# A minibinder against a sugar-phosphate isomerase

The target was an RpiB/LacA/LacB family sugar-phosphate isomerase from Bacteria candidate phyla.

Target sequence: MIYLASDHAGFNLKEIAKQFLDFLEVNYTDLGTDGDEPVDYPDYAKKLVKKMNPKKDKGILFCGTGGGMCVMANRYKGIRAIVGNNEHEVILGRAHNDVNVLCLGGRLTGEKDAKKMIKIFLDTQFLGDNKYKRRIKKLDLK

Starting binder: SEEEKEDAEETLKSLLKMMGETKESKDISDDTLKFIAKFLGQQILQDLKEHGVDPKLTKEAENFLKEYQ

A model of the two together, with the target as the first chain:
Amino acid sequence: MIYLASDHAGFNLKEIAKQFLDFLEVNYTDLGTDGDEPVDYPDYAKKLVKKMNPKKDKGILFCGTGGGMCVMANRYKGIRAIVGNNEHEVILGRAHNDVNVLCLGGRLTGEKDAKKMIKIFLDTQFLGDNKYKRRIKKLDLK
Amino acid sequence: SEEEKEDAEETLKSLLKMMGETKESKDISDDTLKFIAKFLGQQILQDLKEHGVDPKLTKEAENFLKEYQ
Repeated sequence: MIYLASDHAGFNLKEIAKQFLDFLEVNYTDLGTDGDEPVDYPDYAKKLVKKMNPKKDKGILFCGTGGGMCVMANRYKGIRAIVGNNEHEVILGRAHNDVNVLCLGGRLTGEKDAKKMIKIFLDTQFLGDNKYKRRIKKLDLK
Repeated sequence: SEEEKEDAEETLKSLLKMMGETKESKDISDDTLKFIAKFLGQQILQDLKEHGVDPKLTKEAENFLKEYQ
């Protein structure tokens, strides 16, 4: 399952992403926010990661820069979030690090680049090498 | 080192498996697959050459990746 959430600064980019996912015929669940009224981004990052099964689901978080959403999401066990700045970073995040949450900045990322990164995020598989699996296990150690 | 050679070989096998499974998927566009293959494939080939992996294996990888150019 694909989950989406945003704060007010990321709301418009989230709505564009929903239209793109509709075009791709990809099912998703939008967890809010629903407009441009100011909200606190950590609440929406928390809402999304709590809904996710980190082993099966993917999440996309939208705020002003993507950074705050990423910081908050990564506080949860099993969540591996990155800020998407370009397609290559998203490919490597997926392929090497089994990234399951993509964070996008509505103030930094145009529609075309966001759609490319989302498509790459959905389509790139984790390589699954023993070295990458070993490294990922260390992320979840207490 | 032998460890670096094994890592490079394992990574190549994983990419080839990923590319094969992706090619069979109806949900992934050819353009997206080509972009992923080009980017990851070039990095993996460079690693194979730098670590002195079997030239036959490197050649097979080069031939496979040409399909995605």

Nothing here was measured: every structure and every effect on binding is a computed prediction.

## Helices 1 and 2 and the loop between them

The first mutant was D27Y/S29W/T32Y. In the binder's loop, the backbone of D27 hydrogen-bonded to target K119, which S29 grazed, while T32 in helix 2 rested against target D123. With these swaps in place, the binder was predicted to bind worse, so the starting design remained the parent. No reliable pose emerged, but three aromatic rings may have crowded this corner.

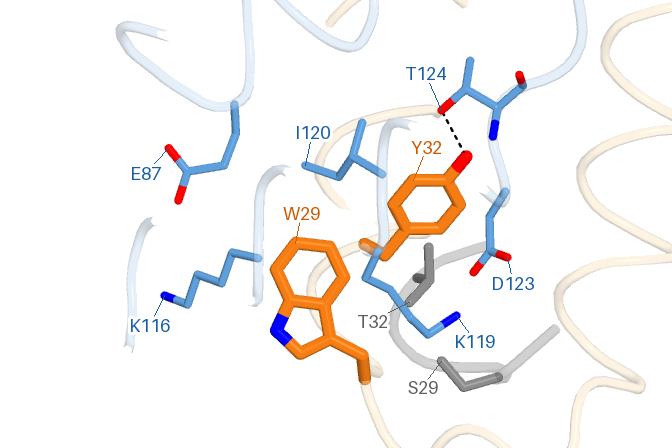
T32Y and S29W near target K119, I120 and D123, with old side chains gray, new ones orange and target residues blue. Throughout, dashed lines are the polar contacts of just the one model drawn; the description keeps to bonds found in a majority of the models.

In E21D/F35Y/L40F, the original E21 only brushed target Q125, whereas F35 lay against target E87, H88, I91 and I120, and L40 against target I91 and A95. This form was predicted to grip less tightly and was dropped. Its placement was uncertain; the surface around target I91 may have had little room for larger side chains.

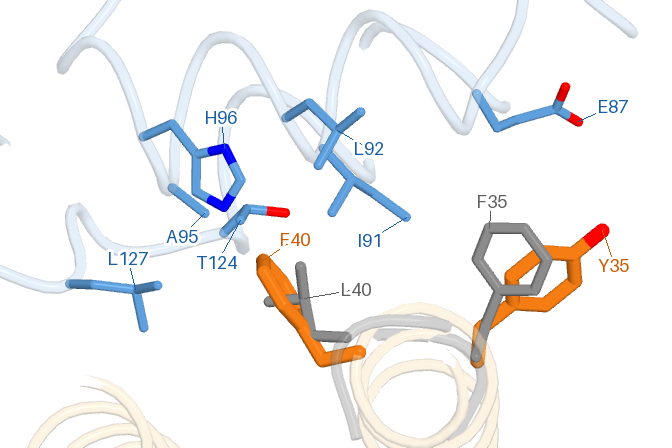
L40F and F35Y, laid onto the parent's pose, near target E87, I91 and A95.

S14K/T22H replaced a serine that hydrogen-bonded to target D129 and the L127 backbone, and a threonine that skimmed target Q125. The swaps left a binder of about equal predicted strength and were not kept. In a shifted pose, K14 lost the bond to target D129, while H22 met target I120 and D123 and hydrogen-bonded to T124. Gains and losses may have cancelled.

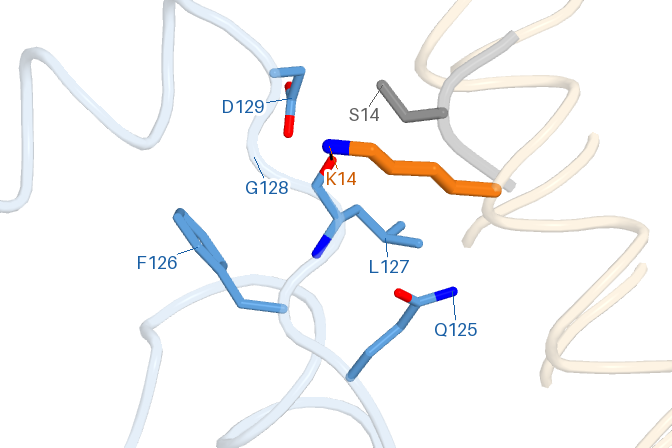
S14K beside target L127 and D129.

E10N/T11K/L40V altered both helices. E10 had hydrogen-bonded to target N130 while lying near the like-charged D129, T11 had bonded to target D129 and K131, and L40 had touched target I91 and A95. Predicted affinity sank below that of the parent, which stayed. With no dependable pose, disruption of helix 1's hydrogen bonds was only one possible cause.

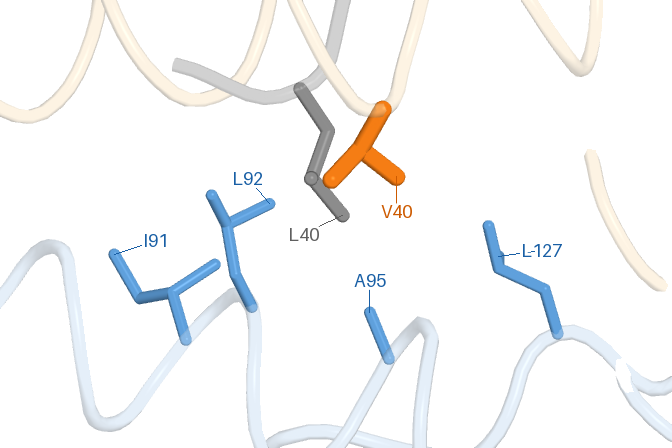
L40V near target I91, L92 and A95.

## Along helix 2

T11R/T32F/F35Y enlarged three side chains that faced target D129, D123 and the I91 patch, respectively. Had the binder taken on these swaps, the expected result would have been a loss of binding, and they were set aside. The mutant could not be placed with confidence, although added bulk was again a plausible burden.

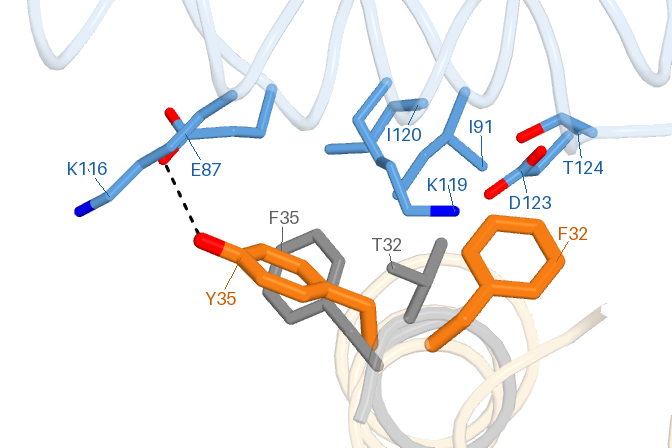
F35Y and T32F near target I91, I120 and D123.

T32S/F35L trimmed the threonine against target D123 and the ring spanning target E87, H88, I91 and I120. With this pair in place, the binder was predicted to bind far better, and it became the parent. S32 gained a hydrogen bond to target D123, and L35 touched only target I120. Smaller side chains perhaps let helix 2 seat more comfortably, but neither swap could be credited alone.

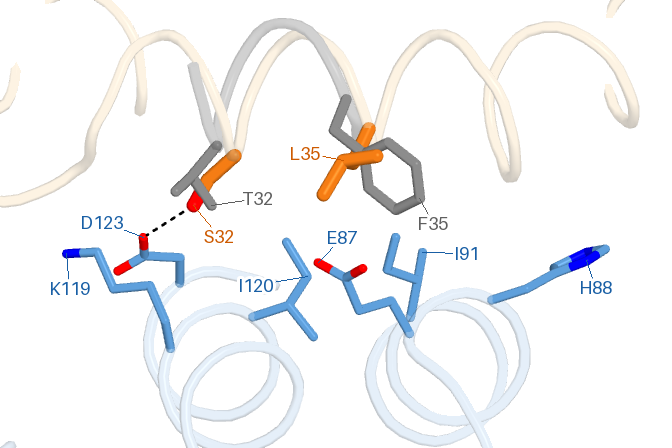
F35L and T32S near target I91, I120 and D123.

M18H/L40Y/Q43F put rings where M18 had touched target Q125, L40 had met target A95 and L127, and Q43 had grazed target L92 and H96. This form had a far looser modelled grip and was discarded. No trustworthy pose was found; the rigid rings may have fitted poorly where flexible side chains had sat.

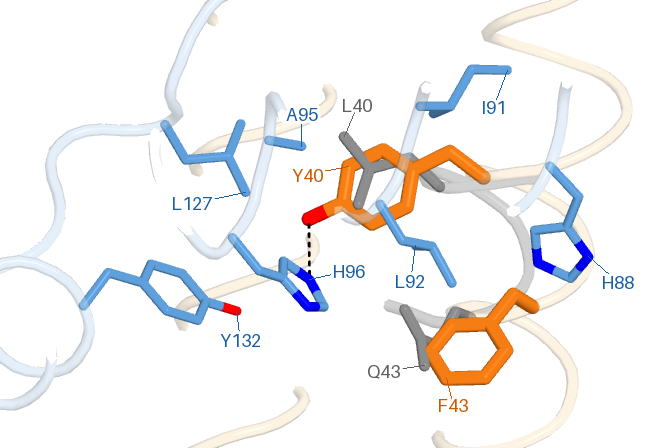
L40Y and Q43F near target L92, A95 and H96.

E24K/S32T/Q43D restored the threonine beside target D123, shortened the residue near target L92 and H96, and reversed a charge with no steady partner. The swaps left a weaker predicted binder and were not retained. T32 still bonded to target D123, but binder T11 and T22 lost hydrogen bonds to target K131 and Q125. The extra methyl may have nudged the binder, though the charge changes could also have mattered.

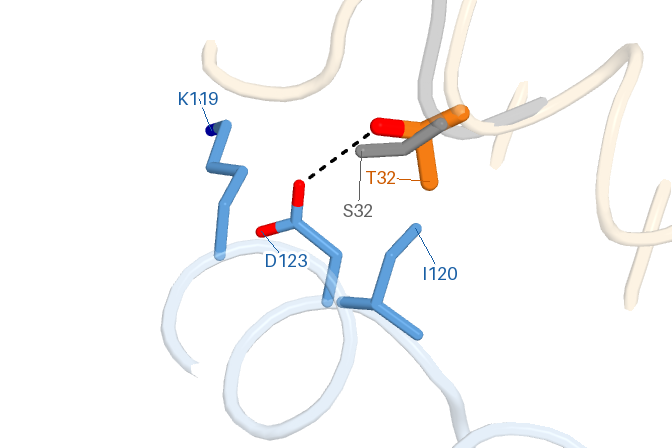
S32T beside target K119, I120 and D123.

D27N/I28V/F39V changed an aspartate that skirted target K119 and D123, an isoleucine on D123, and a ring against target H88 and I91. Predicted affinity rose above the parent's, and all three swaps were carried forward. The N27 backbone bonded to target K119, V28 kept its predecessor's contact, and V39 additionally reached target L92. Binder L35 and I36 also gained contact with target I91, suggesting a snugger fit for helix 2.

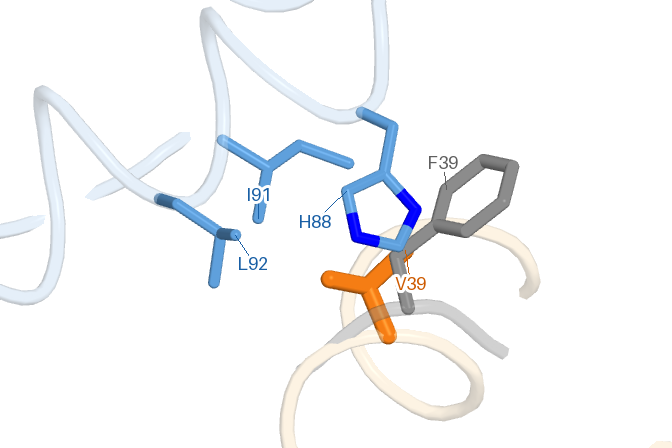
F39V against target H88, I91 and L92.

## Around target L127, D129 and K131

T11Q/V28L lengthened the threonine bonded to target D129 and the valine resting on target D123. Adopting the pair would have brought a large predicted loss of binding, so the parent stood. Q11 only skimmed the target, L28 had no steady contact, and binder E10 lost its hydrogen bond to target N130. Both sites may have suited compact, beta-branched side chains.

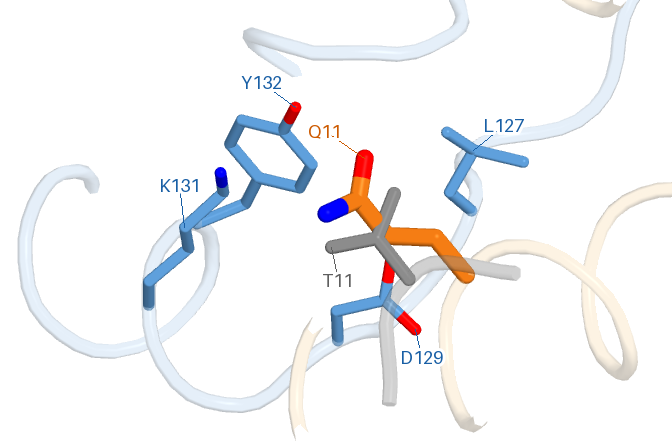
T11Q near target D129, K131 and Y132.

L15K/N27D/V39E placed charges at the leucine on target L127, the asparagine whose backbone bonded to target K119, and the valine on target H88, I91 and L92. With them in place, the binder was predicted to bind far worse and was dropped. Its pose was unresolved. Burying charges against nonpolar side chains costs hydration energy, which was a likely contributor.

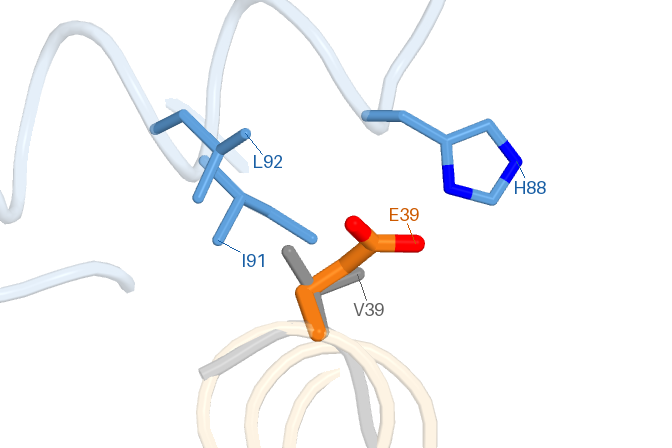
V39E facing target H88, I91 and L92.

In Q43E/D47E/N63D, neither Q43 nor helix 3's N63 had a steady target contact, and D47 scarcely reached target K131. This form was predicted to grip more tightly and became the parent. E43 hydrogen-bonded to target H96, E47 formed a salt bridge with target K131, and D63 remained unengaged. Glutamate apparently offered a useful combination of charge and reach.

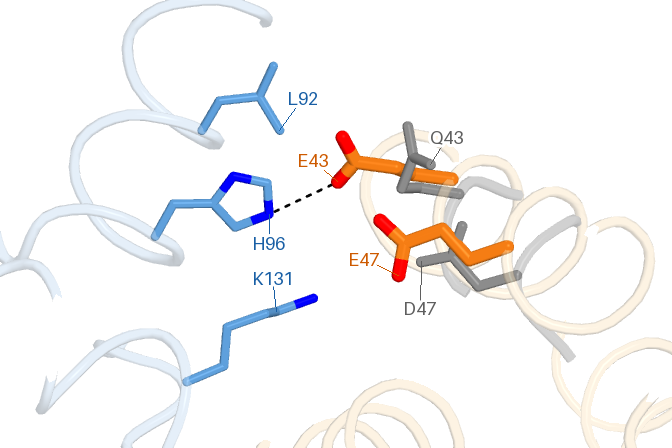
Q43E and D47E near target H96 and K131.

E10T/S14Y/V28N replaced the glutamate bonded to target N130, the serine against target L127 and D129, and the valine on target D123. Computed affinity fell far below that of the parent, which was retained. Y14 bonded to the backbone of target Q125, but T10 made only glancing contact and N28 had no steady partner. Binder L15 and M18 also lost contacts, suggesting that helix 1 had been displaced.

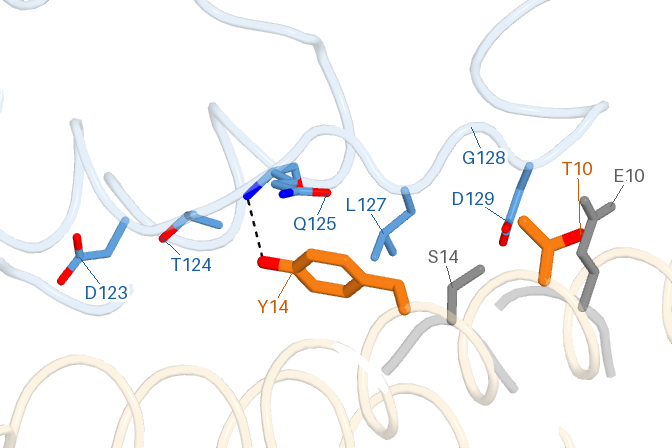
S14Y and E10T near target Q125, L127 and D129, with the parent laid onto the mutant's pose.

E10Y/V39Q/E47W changed the binder's partners for target N130, the I91 patch and K131. Taking on these swaps would have meant a large loss of predicted binding, and none was kept. The mutant had no convincing pose. Removing two interacting carboxylates while making a nonpolar contact polar could have weakened several sites at once.

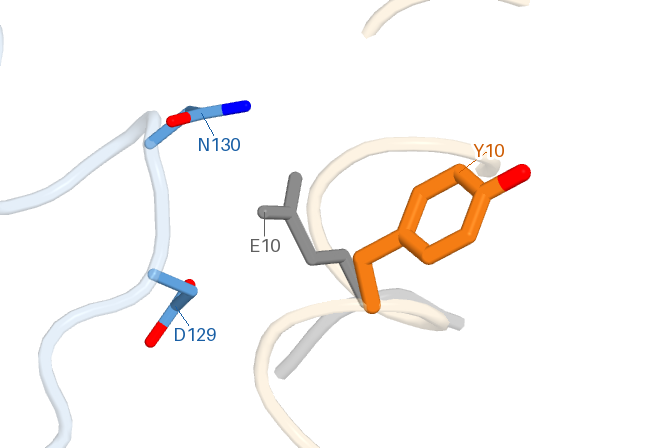
E10Y, laid onto the parent's pose, beside target D129 and N130.

## From the N-terminus into helices 1 and 2

S1G/E6K/L12H involved three residues without steady target contacts. When the binder took them on, the result was a predicted improvement in binding, and this mutant became the parent. The new residues were equally unengaged, although binder T11 now also packed against target D129. The contacts did not readily explain the gain.

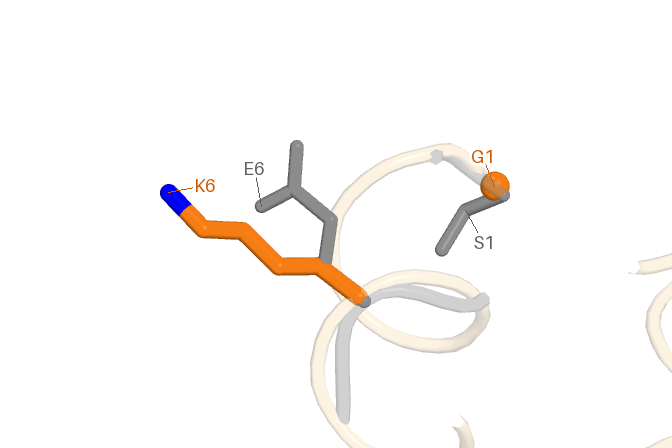
S1G and E6K, with no target residue near enough to be drawn.

In E3Q/S14A/T22N, the original E3 had no steady partner, S14 lay against target D129, and T22 hydrogen-bonded to target Q125. With these swaps in place, the binder was predicted to bind about the same, so the parent stayed. Q3 grazed target R134, and binder E10 and N27 lost some contacts. A14 and N22 preserved their predecessors' interactions, which probably explained the tolerance.

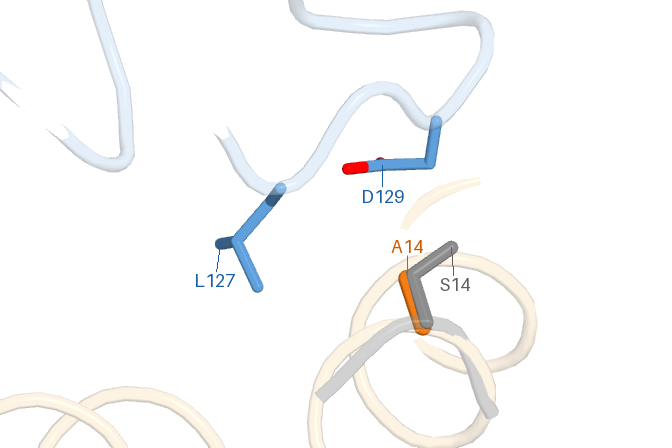
S14A beside target L127 and D129.

M18Q/S32T/E43D altered the methionine on target Q125 and L127, along with the residues hydrogen-bonded to target D123 and H96. This form was predicted to grip far less tightly and was discarded. No pose was secure enough to show why, but polarity at binder position 18, bulk at 32 and shorter reach at 43 could each have contributed.

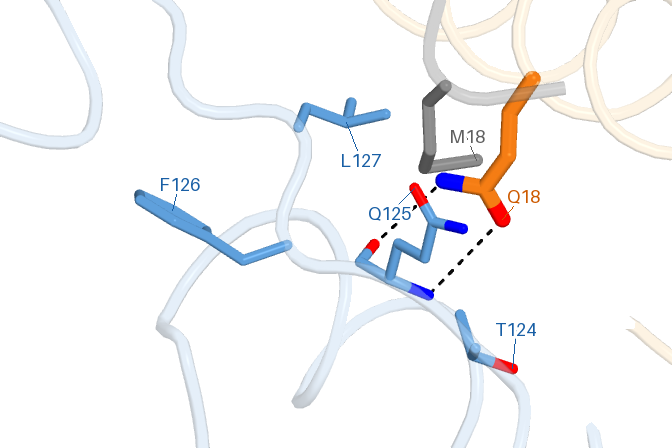
M18Q near target Q125 and L127.

T11Y/I36V/E47Q replaced the threonine bonded to target D129, the isoleucine nestled among target I91, I120, D123 and T124, and the glutamate paired with target K131. The swaps left a far weaker predicted binder and were not adopted. Its placement was unreliable; crowding, thinner packing and loss of the charge pair were all possible causes.

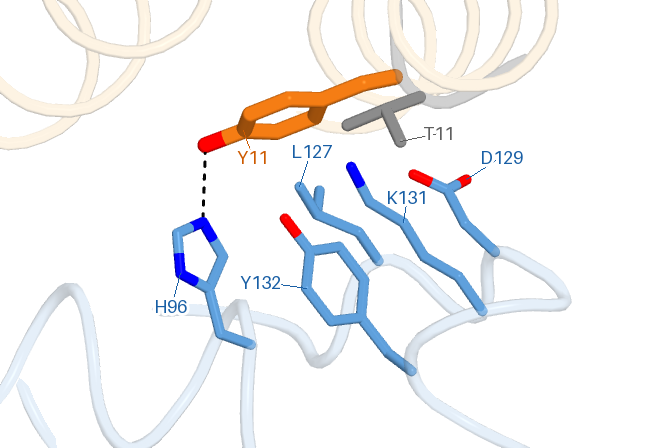
T11Y near target D129, K131 and Y132.

## The interface as a whole

The best design combined T32S/F35L, D27N/I28V/F39V, Q43E/D47E/N63D and S1G/E6K/L12H. It was predicted to bind far better than the start, with a confidently modelled interface.

Final binder: GEEEKKDAEETHKSLLKMMGETKESKNVSDDSLKLIAKVLGQEILQELKEHGVDPKLTKEAEDFLKEYQ

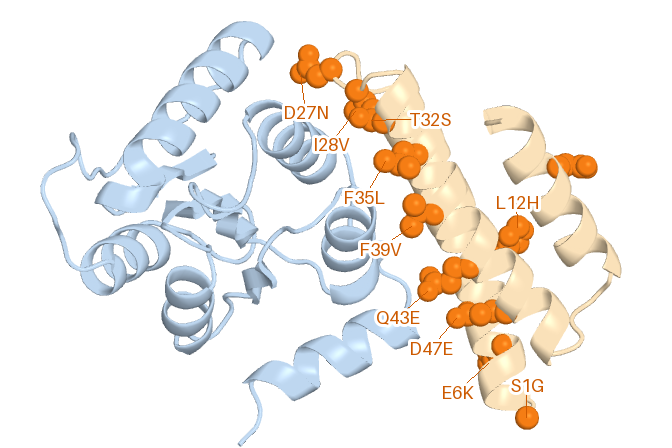
The final complex, with the target pale blue, the binder pale orange and side chains that differ from the start as orange spheres.

On helix 2, the predictions favored aliphatic side chains of modest size: binder L35, I36, V39 and L40 all met target I91. Polar contacts flanked this patch, with the small S32 bonding to target D123 at one end, and the long, acidic E43 and E47 reaching target H96 and K131 at the other.

On helix 1, they favored hydrogen bonds from E10 and T11 to target N130 and D129, and nonpolar L15 and M18 against target L127. Binder D7 added a salt bridge to target R134, and in the loop the compact V28 rested on target D123. Binder positions 14 and 22 tolerated some variation.

Because swaps always came in groups, preferences at single positions remained inferences. The predictions disfavored mutants with aromatic rings at binder positions 32 or 40, tyrosine at 35, larger residues at 11, replacements for E10, or polar and charged side chains at 15, 18 and 39.